The target was a DUF2442 domain-containing protein from Bacteroidota.

Target sequence: MNTLNKETDKKSNDSIDRLIFEQKLRIKTLHIDKDLDLLLLIFNNGNVLKVKLSDYPRLKEADNSQLLDWQLINGGVGIHWGSLDEDLSLKGFIKTSALNKMMRNLMGQDNDESFVV

Starting antibody Fv, with VH and VL each numbered sequentially: VH: DVQLQESGPSLVKPSQTLSLTCSVTGDTIKNKVWSWIRKFPGNRLEYMGYVFDPIYIFYNPSLKSRISITRDTSKNQYYLDLNSVTTEDTATYYCANLALTYWGQGTLVTVSA VL: DIVLTQSPATLSVTPGNSVSLSCRASQSVIDLLHWYQQKSHESPRLLIKYADTRASGIPSRFRGRGRGTRFRLSINSVETEDFGMYFCQQQLQPPDTFGGGTKLEIK

Predicted structure:
């Protein structure tokens, strides 16, 4: 590695990158429940993240067989849906969830149970 | 600190159901994933499965229709049922969190006529 | 299922000497391989997570390395409390699987 500043200024020091790269947070598996509009991410540390399927246009319009055709990317840094040609990253899921929780809290509508990642 | 403790019978007859309880203290079992593992004579370890919430479960295909893992959040307990046991199910059974960083002490269950 | 093959099955060592234990996976597990110690009549204890990261409270004489299909656990200057069983475990592909173990015993 020559210099970090020369090759990239996108190397992040944010808390999500530390979770993924230092603490090795990974998606271990997931469950999909279309009736509940739920993508349930189970992490390797035993914590979970509940994500709305409907927040992702290609997942929202997919049938059950397409939704079940998923594979983890690089041991759980992302998810690939082969029949939808859709890749979603772990960092993206965490960022979206944190932002949505912040917005609900600011509007006084937070009735969500805390799922710490 | 999270602590796990297995309980149940130490002797089960063939063809019966092996039923174990894991009591969890130091944290709620709600919104977390909990596992069962067993160790056979000869030191072979087998991951049996996990439960999250009432309906999100995983069972090792080797145990397929014989295994059920359930929970009771009001008692902060989760359970293992293994049906139609044979002497080959003789093992030390452990409860553990999903990350396998917290383990119970283990309980030896002998399947014998 | 991903098969983990540990070698040697038994390793005899005099306290103070160093040893290295091997775990080979039937297919790549990237770095999602962990090492456990189990002493007689005790539960497994996590030593190394993600191939190379010591779990909390684990002495620095324990070191892990590897990626893909080949992994090693090194113990520098073995102490008498280190004798027991050592297992590797993969977490990439369900079901999680364990190696057959290496018994570390006094020479």
């Amino acid at each position: 590695m020559n210099t970090l500043n020369k090759e990239t200024d996108k190397k992040s020091n944010d808390s999500i990158d530390r979770l993924i790269f230092e603490q090795k947070l990974r998606i271990k598996t997931l469950h999909i429940d279309k009736d509940l509009d739920l993508l349930l991410l189970i992490f390797n540390n035993g914590n979970v993240l509940k994500v709305k399927l409907s927040d992702y246009p290609r997942l929202k319009e997919a049938d059950n067989s397409q939704l079940l055709d998923w594979q983890l990317i690089n041991g759980g840094v992302g998810i690939h849906w082969g029949s939808l040609d859709e890749d979603l990253s772990l960092k993206g899921f965490i960022k979206t969830s944190a932002l949505n929780k912040m917005m609900r809290n600011l509007m006084g509508q937070d009735n969500d149970e805390s799922f710490v990642v | 600190d999270v602590q796990l403790q297995e309980s149940g019978p130490s002797l089960v007859k063939p063809s019966q159901t092996l039923s174990l309880t894991c009591s969890v203290t130091g944290d709620t079992i709600k919104n977390k994933v909990w596992s069962w593992i067993r160790k056979f004579p000869g030191n072979r370890l087998e991951y049996m499965g996990y439960v999250f919430d009432p309906i999100y479960i995983f069972y090792n295909p080797s145990l397929k229709s014989r295994i059920s893992i359930t929970r009771d959040t009001s008692k902060n307990q989760y359970y293992l049922d293994l049906n139609s046991v044979t002497t080959e199910d003789t093992a030390t059974y452990y409860c553990a969190n999903l990350a396998l960083t917290y383990w119970g002490q283990g309980t030896l269950v002998t399947v014998s006529a | 299922d991903i098969v983990l093959t540990q070698s040697p099955a038994t390793l005899s060592v005099t306290p103070g000497n160093s040893v290295s234990l091997s775990c080979r996976a039937s297919q790549s597990v990237i770095d999602l391989l962990h090492w456990y110690q189990q002493k007689s009549h005790e539960s497994p204890r996590l030593l190394i997570k993600y191939a190379d990261t010591r779990a909390s409270g684990i002495p620095s004489r324990f070191r892990g390395r590897g990626r893909g299909t080949r992994f090693r656990l090194s113990i520098n200057s073995v102490e008498t409390e280190d004798f027991g069983m050592y297992f590797c475990q993969q977490q990439l592909q369900p079901p999680d699987t364990f190696g057959g173990g290496t018994k570390l015993e006094i020479k």

Every structure and outcome here came from prediction, and nothing was measured.

Trial 1 made VH Val33→Asn / VL Tyr50→His / VL Leu92→Glu. The valine had rested on target Ile42 and Gly46, the tyrosine had lain against target Lys24 and hydrogen-bonded to Asn44, and the leucine had grazed target Gly75. The modelled interface deteriorated sharply, so the starting design was kept. The variant could not be placed reliably on the target. Putting polar groups at nonpolar contacts may have hurt, but no single edit could be blamed.

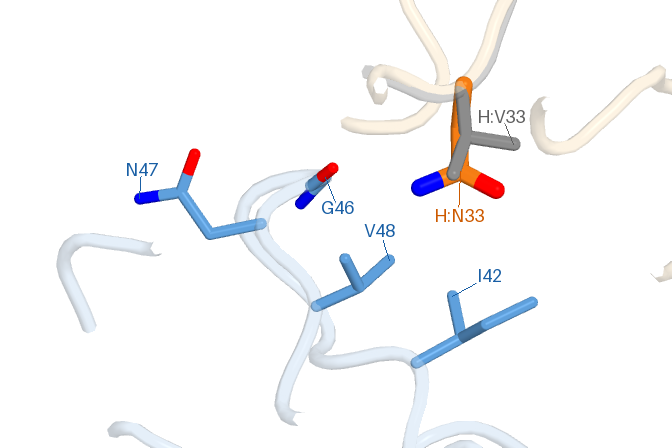
VH Val33→Asn overlaid on the earlier pose, with the old side chain gray, the new one orange, and target Ile42, Gly46, Asn47 and Val48 blue. Throughout, dashed lines are the polar contacts of just the one model drawn; a bond that most other predictions lack is treated as absent in the text.

Trial 2 made VH Asn31→Gly / VH Ile55→Arg / VH Ile57→Leu. The old residues had only brushed the target: the first at Val48 and Phe115, the second at Asp33 and the third at His31. This variant was superior by the score, and all three edits were carried forward. VH Gly31, Arg55 and Leu57 lightly touched target Val48, Leu36 and His31, respectively, while VH Tyr56 gained contact with target Asp33. A positive charge near that aspartate may have helped, although no salt bridge appeared in this model.

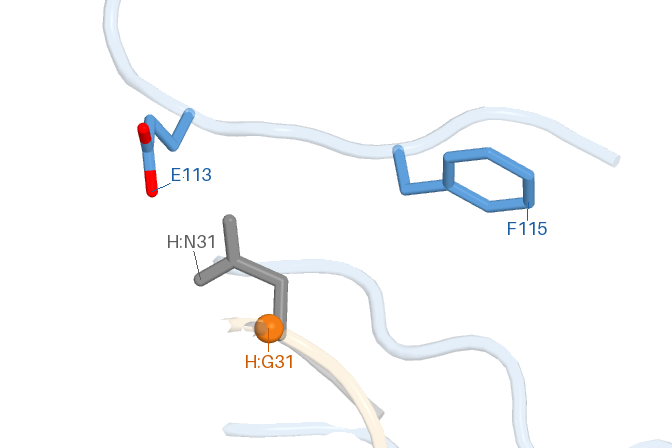
VH Asn31→Gly with target Glu113 and Phe115.

Trial 3 tested VH Val33→Ile alone, where the valine sat against target Ile42. The modelled interface deteriorated, and valine stayed. Isoleucine reached target Gly46 and Val48 as well as Ile42, so more contact did not mean a better fit. Its extra carbon probably crowded a site suited to a small nonpolar side chain.

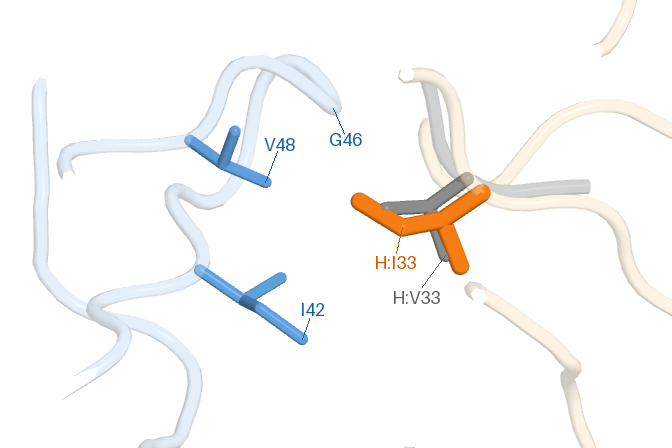
VH Val33→Ile with target Ile42, Gly46 and Val48.

Trial 4 combined VH Leu57→Gln / VL Leu92→Phe / VL Asp96→Tyr. The leucines had skimmed target His31 and Gly75, respectively, and the aspartate had formed a salt bridge with target Lys28. By the score, the result was far inferior to the best design so far. VH Gln57 kept its faint contact, while VL Phe92 made no lasting one. VL Tyr96 lay against target Lys28 and VL Gln91 hydrogen-bonded to it, but these neutral partners probably could not replace the charge pair.

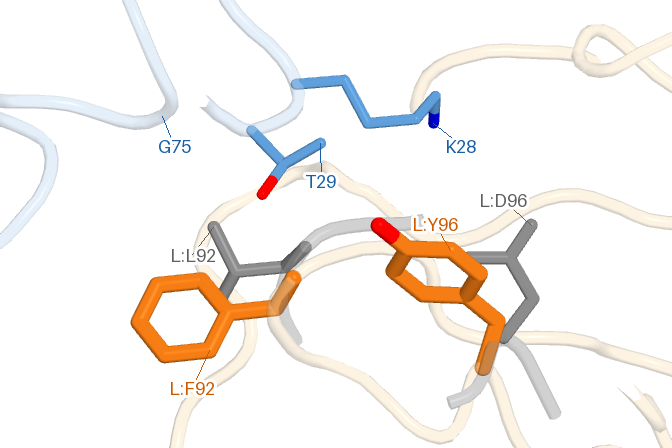
VL Asp96→Tyr / VL Leu92→Phe with target Lys28, Thr29 and Gly75.

Trial 5 made VH Asp53→Ser / VL Ile30→Tyr / VL Asp31→Glu. VH Asp53 had lacked a consistent partner, VL Ile30 had touched target Asn74, and VL Asp31 had paired with target Lys24. The modelled interface improved, and this became the best design so far. VL Tyr30 covered target Asn74 and Gly75, and VL Glu31 formed salt bridges with both target Lys24 and Arg26. VL Leu92 also settled onto target Gly75, and VL Pro94 onto target Lys28 and Thr29, while VH Ser53 stayed unengaged. The broader ring and longer acid plausibly reached more of this surface, though their contributions were not separated here.

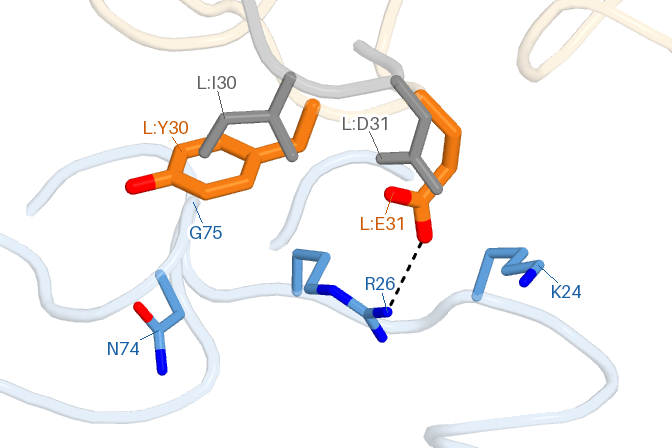
VL Ile30→Tyr / VL Asp31→Glu with target Lys24, Arg26, Asn74 and Gly75.

Trial 6 introduced VH Arg55→Leu / VH Tyr56→Arg / VL Glu31→His. By now the arginine formed a salt bridge with target Asp33 and touched Leu36. The tyrosine lay across target His31, Asp33, Leu38 and Leu40, hydrogen-bonding to Asp33, and the glutamate paired with target Lys24 and Arg26. The variant proved far inferior by the score. VH Arg56 took over the bridge to target Asp33 but missed Leu38, VH Leu55 had no stable partner, and VL His31 merely rested on target Lys24. VL Pro94 also lost its contacts. Giving up both the acid and the tyrosine ring likely outweighed the relocated bridge.

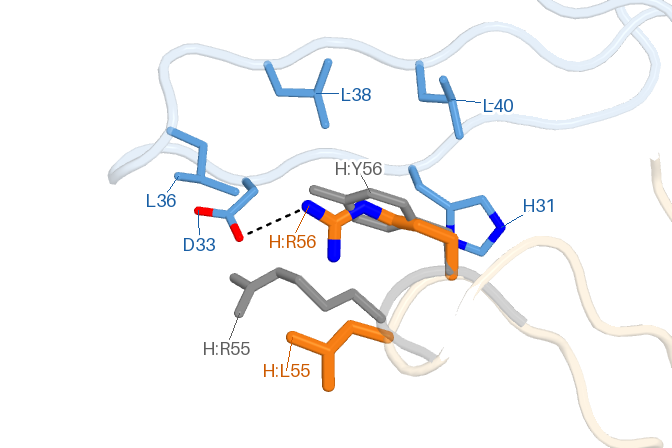
VH Tyr56→Arg / VH Arg55→Leu with target His31, Asp33, Leu36, Leu38 and Leu40.

Trial 7 made VH Phe52→Ser / VH Tyr56→Phe / VL Leu92→Ala. VH Phe52 had covered target Leu40, Val48 and Val117, VH Tyr56 had hydrogen-bonded to target Asp33 alongside its ring contacts, and VL Leu92 had met target Gly75. A large deterioration of the modelled interface followed. VH Ser52 fell out of contact, and VH Phe56 kept target His31, Leu38 and Leu40 but lost Asp33. VL Ala92 only grazed target Leu72 and Gly75, and VL Pro94 disengaged. Lost hydrophobic cover and the missing hydroxyl were both plausible causes.

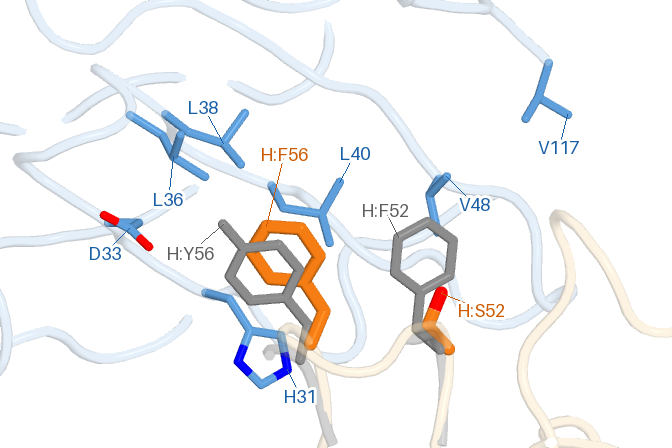
VH Tyr56→Phe / VH Phe52→Ser with target His31, Asp33, Leu36, Leu38, Leu40, Val48 and Val117.

Trial 8 combined VH Phe52→Ser / VL Glu31→Ile / VL Leu92→Ile. These replaced the ring on target Leu40, Val48 and Val117, the acid paired with target Lys24 and Arg26, and the leucine on target Gly75. The score rated the variant far inferior. The binder adopted a different pose, with VH Ser52 on target Ser65, VL Ile31 on target Leu40, and VL Ile92 just reaching target Thr29 and Ile42. Removing a hydrophobic anchor and a charged one together probably left too little to hold the original orientation.

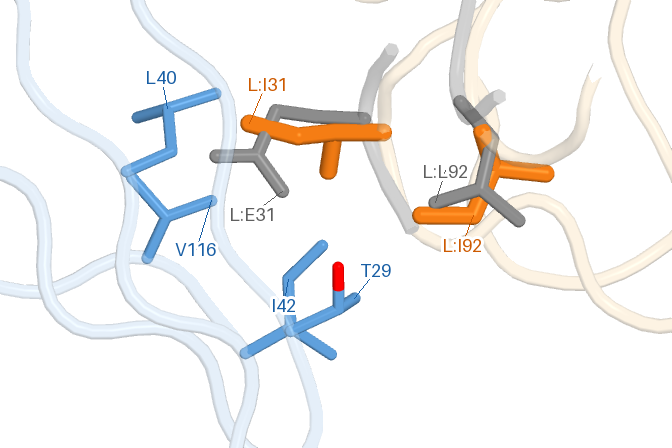
VL Glu31→Ile / VL Leu92→Ile with target Thr29, Leu40, Ile42 and Val116, the old binder overlaid on the new pose.

Trial 9 made VH Phe52→Trp / VL Tyr50→His / VL Asp96→Gln. The phenylalanine had sat on the hydrophobic patch around target Leu40, the tyrosine had engaged target Lys24 and Asn44, and the aspartate had paired with target Lys28. The modelled interface deteriorated severely. No dependable pose emerged, so new contacts could not explain the result. An oversized ring, a disturbed hydrogen bond and a lost charge were all possible reasons.

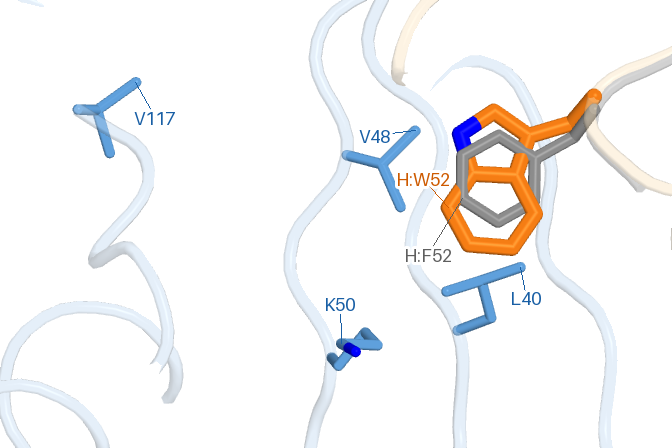
VH Phe52→Trp with target Leu40, Val48, Lys50 and Val117.

Trial 10 tested VH Tyr50→Pro / VH Leu57→Gly / VL Tyr30→His. VH Tyr50 had pressed on target Thr29 and Ile42 and hydrogen-bonded to target His31, which VH Leu57 also brushed. VL Tyr30 had covered target Asn74 and Gly75. The variant was greatly inferior by the score, and its placement on the target was uncertain. Besides removing a well-connected tyrosine, the proline and glycine may have unsettled the backbone of CDR-H2.

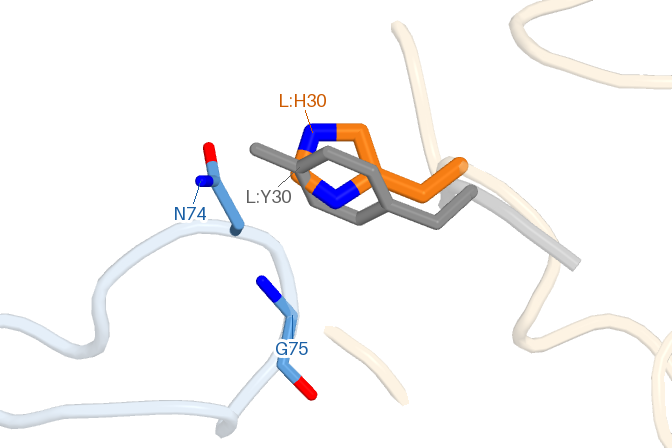
VL Tyr30→His overlaid on the earlier pose, with target Asn74 and Gly75.

Trial 11 tested VL Gln91→Gly alone, at a CDR-L3 position that had leaned on target Lys28. The modelled interface improved, and the edit was carried forward. Glycine made only slight contact with that lysine, so the contacts did not explain the gain. Removing the side chain may have eased crowding where target Lys28 met VL Asp96.

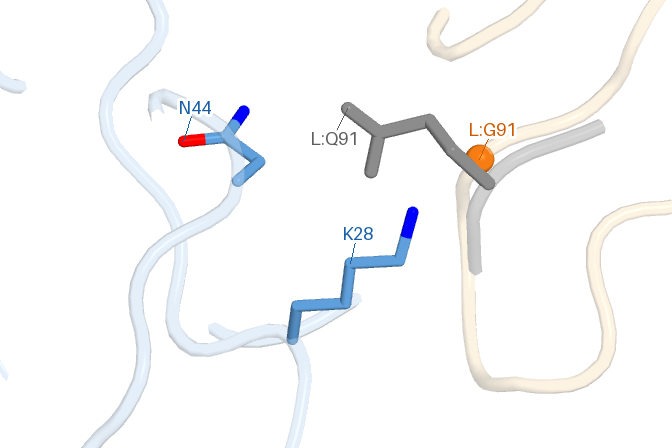
VL Gln91→Gly with target Lys28 and Asn44.

Trial 12 made VH Phe52→Leu / VL Leu92→Val / VL Pro94→Leu. The phenylalanine had rested on target Leu40 and Val48, the leucine on target Gly75, and the proline on target Lys28 and Thr29. The score was essentially unchanged, and the edits were not adopted. Both new leucines kept their predecessors' partners, VL Val92 skimmed target Lys28, Leu72 and Gly75, and the VL Gly91 backbone hydrogen-bonded to target Lys28. VH position 52 thus appeared to need hydrophobic reach more than an aromatic ring.

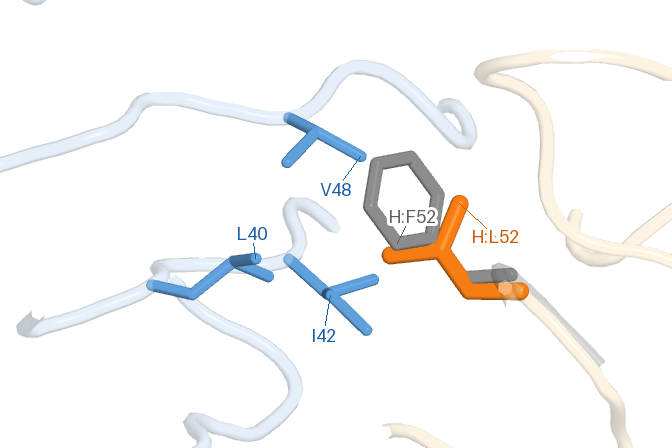
VH Phe52→Leu with target Leu40, Ile42 and Val48.

Trial 13 tested VH Leu57→Met, where leucine had made glancing contact with target His31. The modelled interface held about level, and leucine stayed. Methionine touched the same histidine just as lightly, suggesting a peripheral position with little preference between similar side chains.

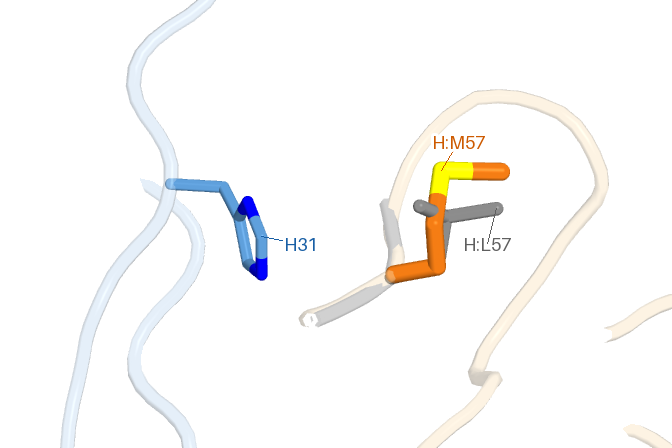
VH Leu57→Met with target His31.

Trial 14 combined VL Tyr50→Phe / VL Gly91→Leu / VL Leu92→Phe. The tyrosine had engaged target Lys24 and Asn44, the glycine had grazed target Lys28, and the leucine had met target Gly75. By the score, this was inferior to the best design so far. VL Phe50 stayed on target Lys24 but lacked the hydrogen bond to Asn44, and VL Leu91 brushed target Lys28 and Asn44. VL Phe92 covered target Asn74 and Gly75, while VL Tyr30 gained a hydrogen bond to the former and left the latter. VL Pro94 lost its contacts. Either the missing hydroxyl or the added bulk in CDR-L3 could have been responsible.

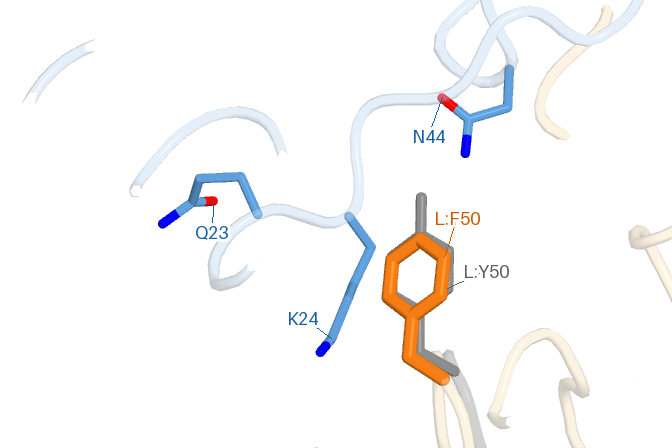
VL Tyr50→Phe with target Gln23, Lys24 and Asn44.

Trial 15 made VL Leu32→Phe in CDR-L1, where leucine had touched target Arg26 and Gly75. The modelled interface deteriorated. Phenylalanine kept target Arg26 but lost Gly75, and VL Pro94 came off target Thr29. The rigid ring probably fitted less well between the two target loops.

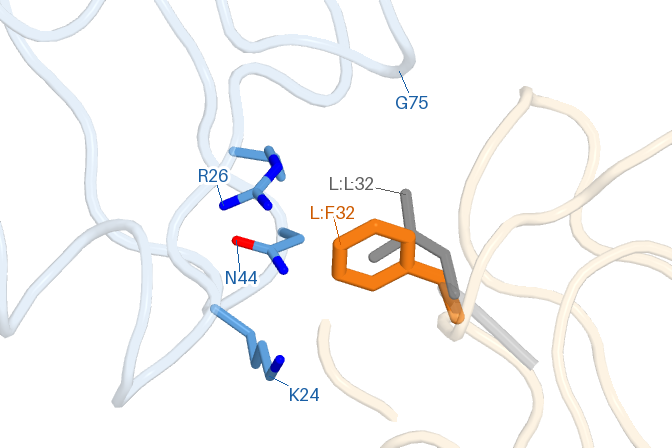
VL Leu32→Phe with target Lys24, Arg26, Asn44 and Gly75.

Trial 16 tested VL Gly91→Asn, replacing the glycine that lightly touched target Lys28. The variant came out inferior by the score. Asparagine made only marginal contact with target Lys28 and Asn44. Together with the glutamine and leucine results, this suggested that space or backbone freedom mattered more here than a side chain.

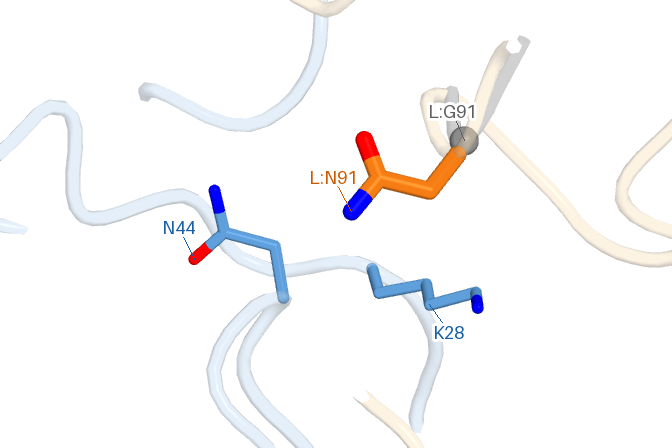
VL Gly91→Asn with target Lys28 and Asn44.

Trial 17 made VH Phe52→Val / VL Tyr50→Arg / VL Leu92→Gly. The phenylalanine had covered target Leu40 and Val48, the tyrosine had engaged target Lys24 and Asn44, and the leucine had met target Gly75. The modelled interface deteriorated greatly. VH Val52 only grazed target Ile42, and VL Gly92 target Leu72. VL Arg50 lay against target Lys24 without bonding to Asn44, VL Glu31 lost its bridge to that lysine, and VH Val33 left target Ile42. Valine was probably too short, and arginine may have been repelled by the basic patch.

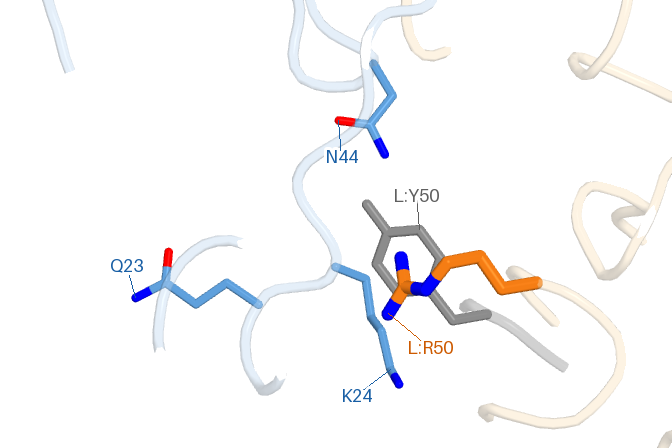
VL Tyr50→Arg with target Gln23, Lys24 and Asn44.

Trial 18 tested VL Tyr30→Ser, where the ring had lain over target Asn74 and Gly75. The result was inferior by the score, and tyrosine stayed. Serine made no persistent contact, and VL Pro94 lost target Thr29, although the VL Gly91 backbone gained a hydrogen bond to target Lys28. This lone edit supported the idea that a broad side chain suited that target loop.

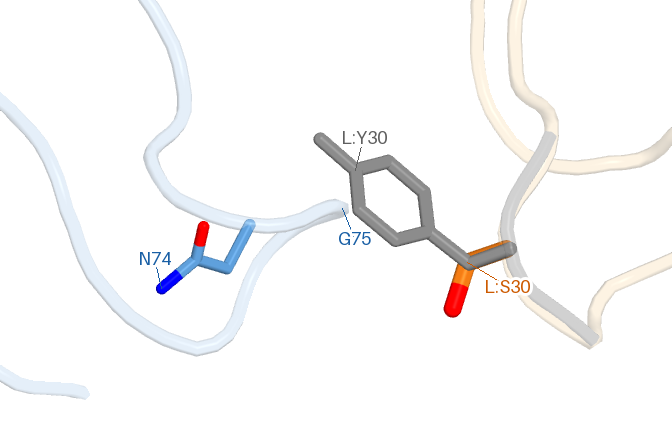
VL Tyr30→Ser with target Asn74 and Gly75.

The best design overall came from trial 11. It was far superior to the start by the score and had a confidently predicted interface. It carried VH Asn31→Gly / VH Asp53→Ser / VH Ile55→Arg / VH Ile57→Leu / VL Ile30→Tyr / VL Asp31→Glu / VL Gln91→Gly.

Final sequence: VH: DVQLQESGPSLVKPSQTLSLTCSVTGDTIKGKVWSWIRKFPGNRLEYMGYVFSPRYLFYNPSLKSRISITRDTSKNQYYLDLNSVTTEDTATYYCANLALTYWGQGTLVTVSA VL: DIVLTQSPATLSVTPGNSVSLSCRASQSVYELLHWYQQKSHESPRLLIKYADTRASGIPSRFRGRGRGTRFRLSINSVETEDFGMYFCQQGLQPPDTFGGGTKLEIK

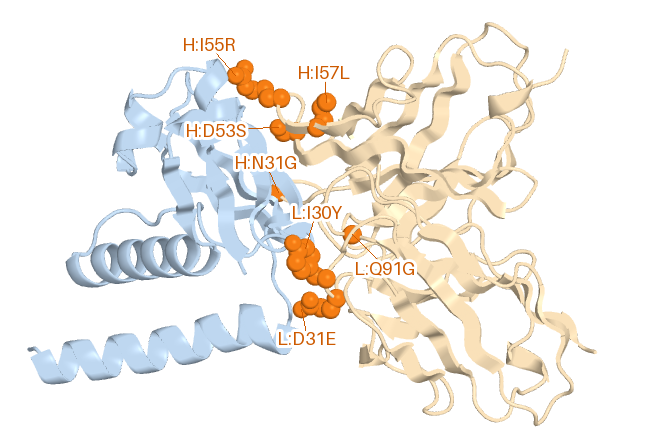
The whole final complex, with the target pale blue, the binder pale orange and side chains that differ from the start as orange spheres.

The predictions favored a binder that covered the target's hydrophobic strands with VH and met its basic residues with acids from VL. In VH, that meant a compact Val33 on target Ile42, and phenylalanine or leucine at position 52 on target Leu40 and Val48. VH Tyr50 and Tyr56 combined ring contacts with hydrogen bonds to target His31 and Asp33, respectively, and VH Arg55 added a salt bridge to that aspartate. VH position 57 accepted leucine or methionine.

In VL, the models favored Glu31 for target Lys24 and Arg26, Asp96 for target Lys28, and Tyr50 for target Lys24 and Asn44. VL Tyr30, Leu32 and Leu92 gathered around target Gly75, and glycine was the best residue tried at VL position 91. Single edits argued against extra bulk at VH position 33 or VL positions 32 and 91, and against a small side chain at VL position 30. Combined edits argued, less specifically, against removing the VL acids, replacing the hydrogen-bonding tyrosines or putting a short side chain at VH position 52.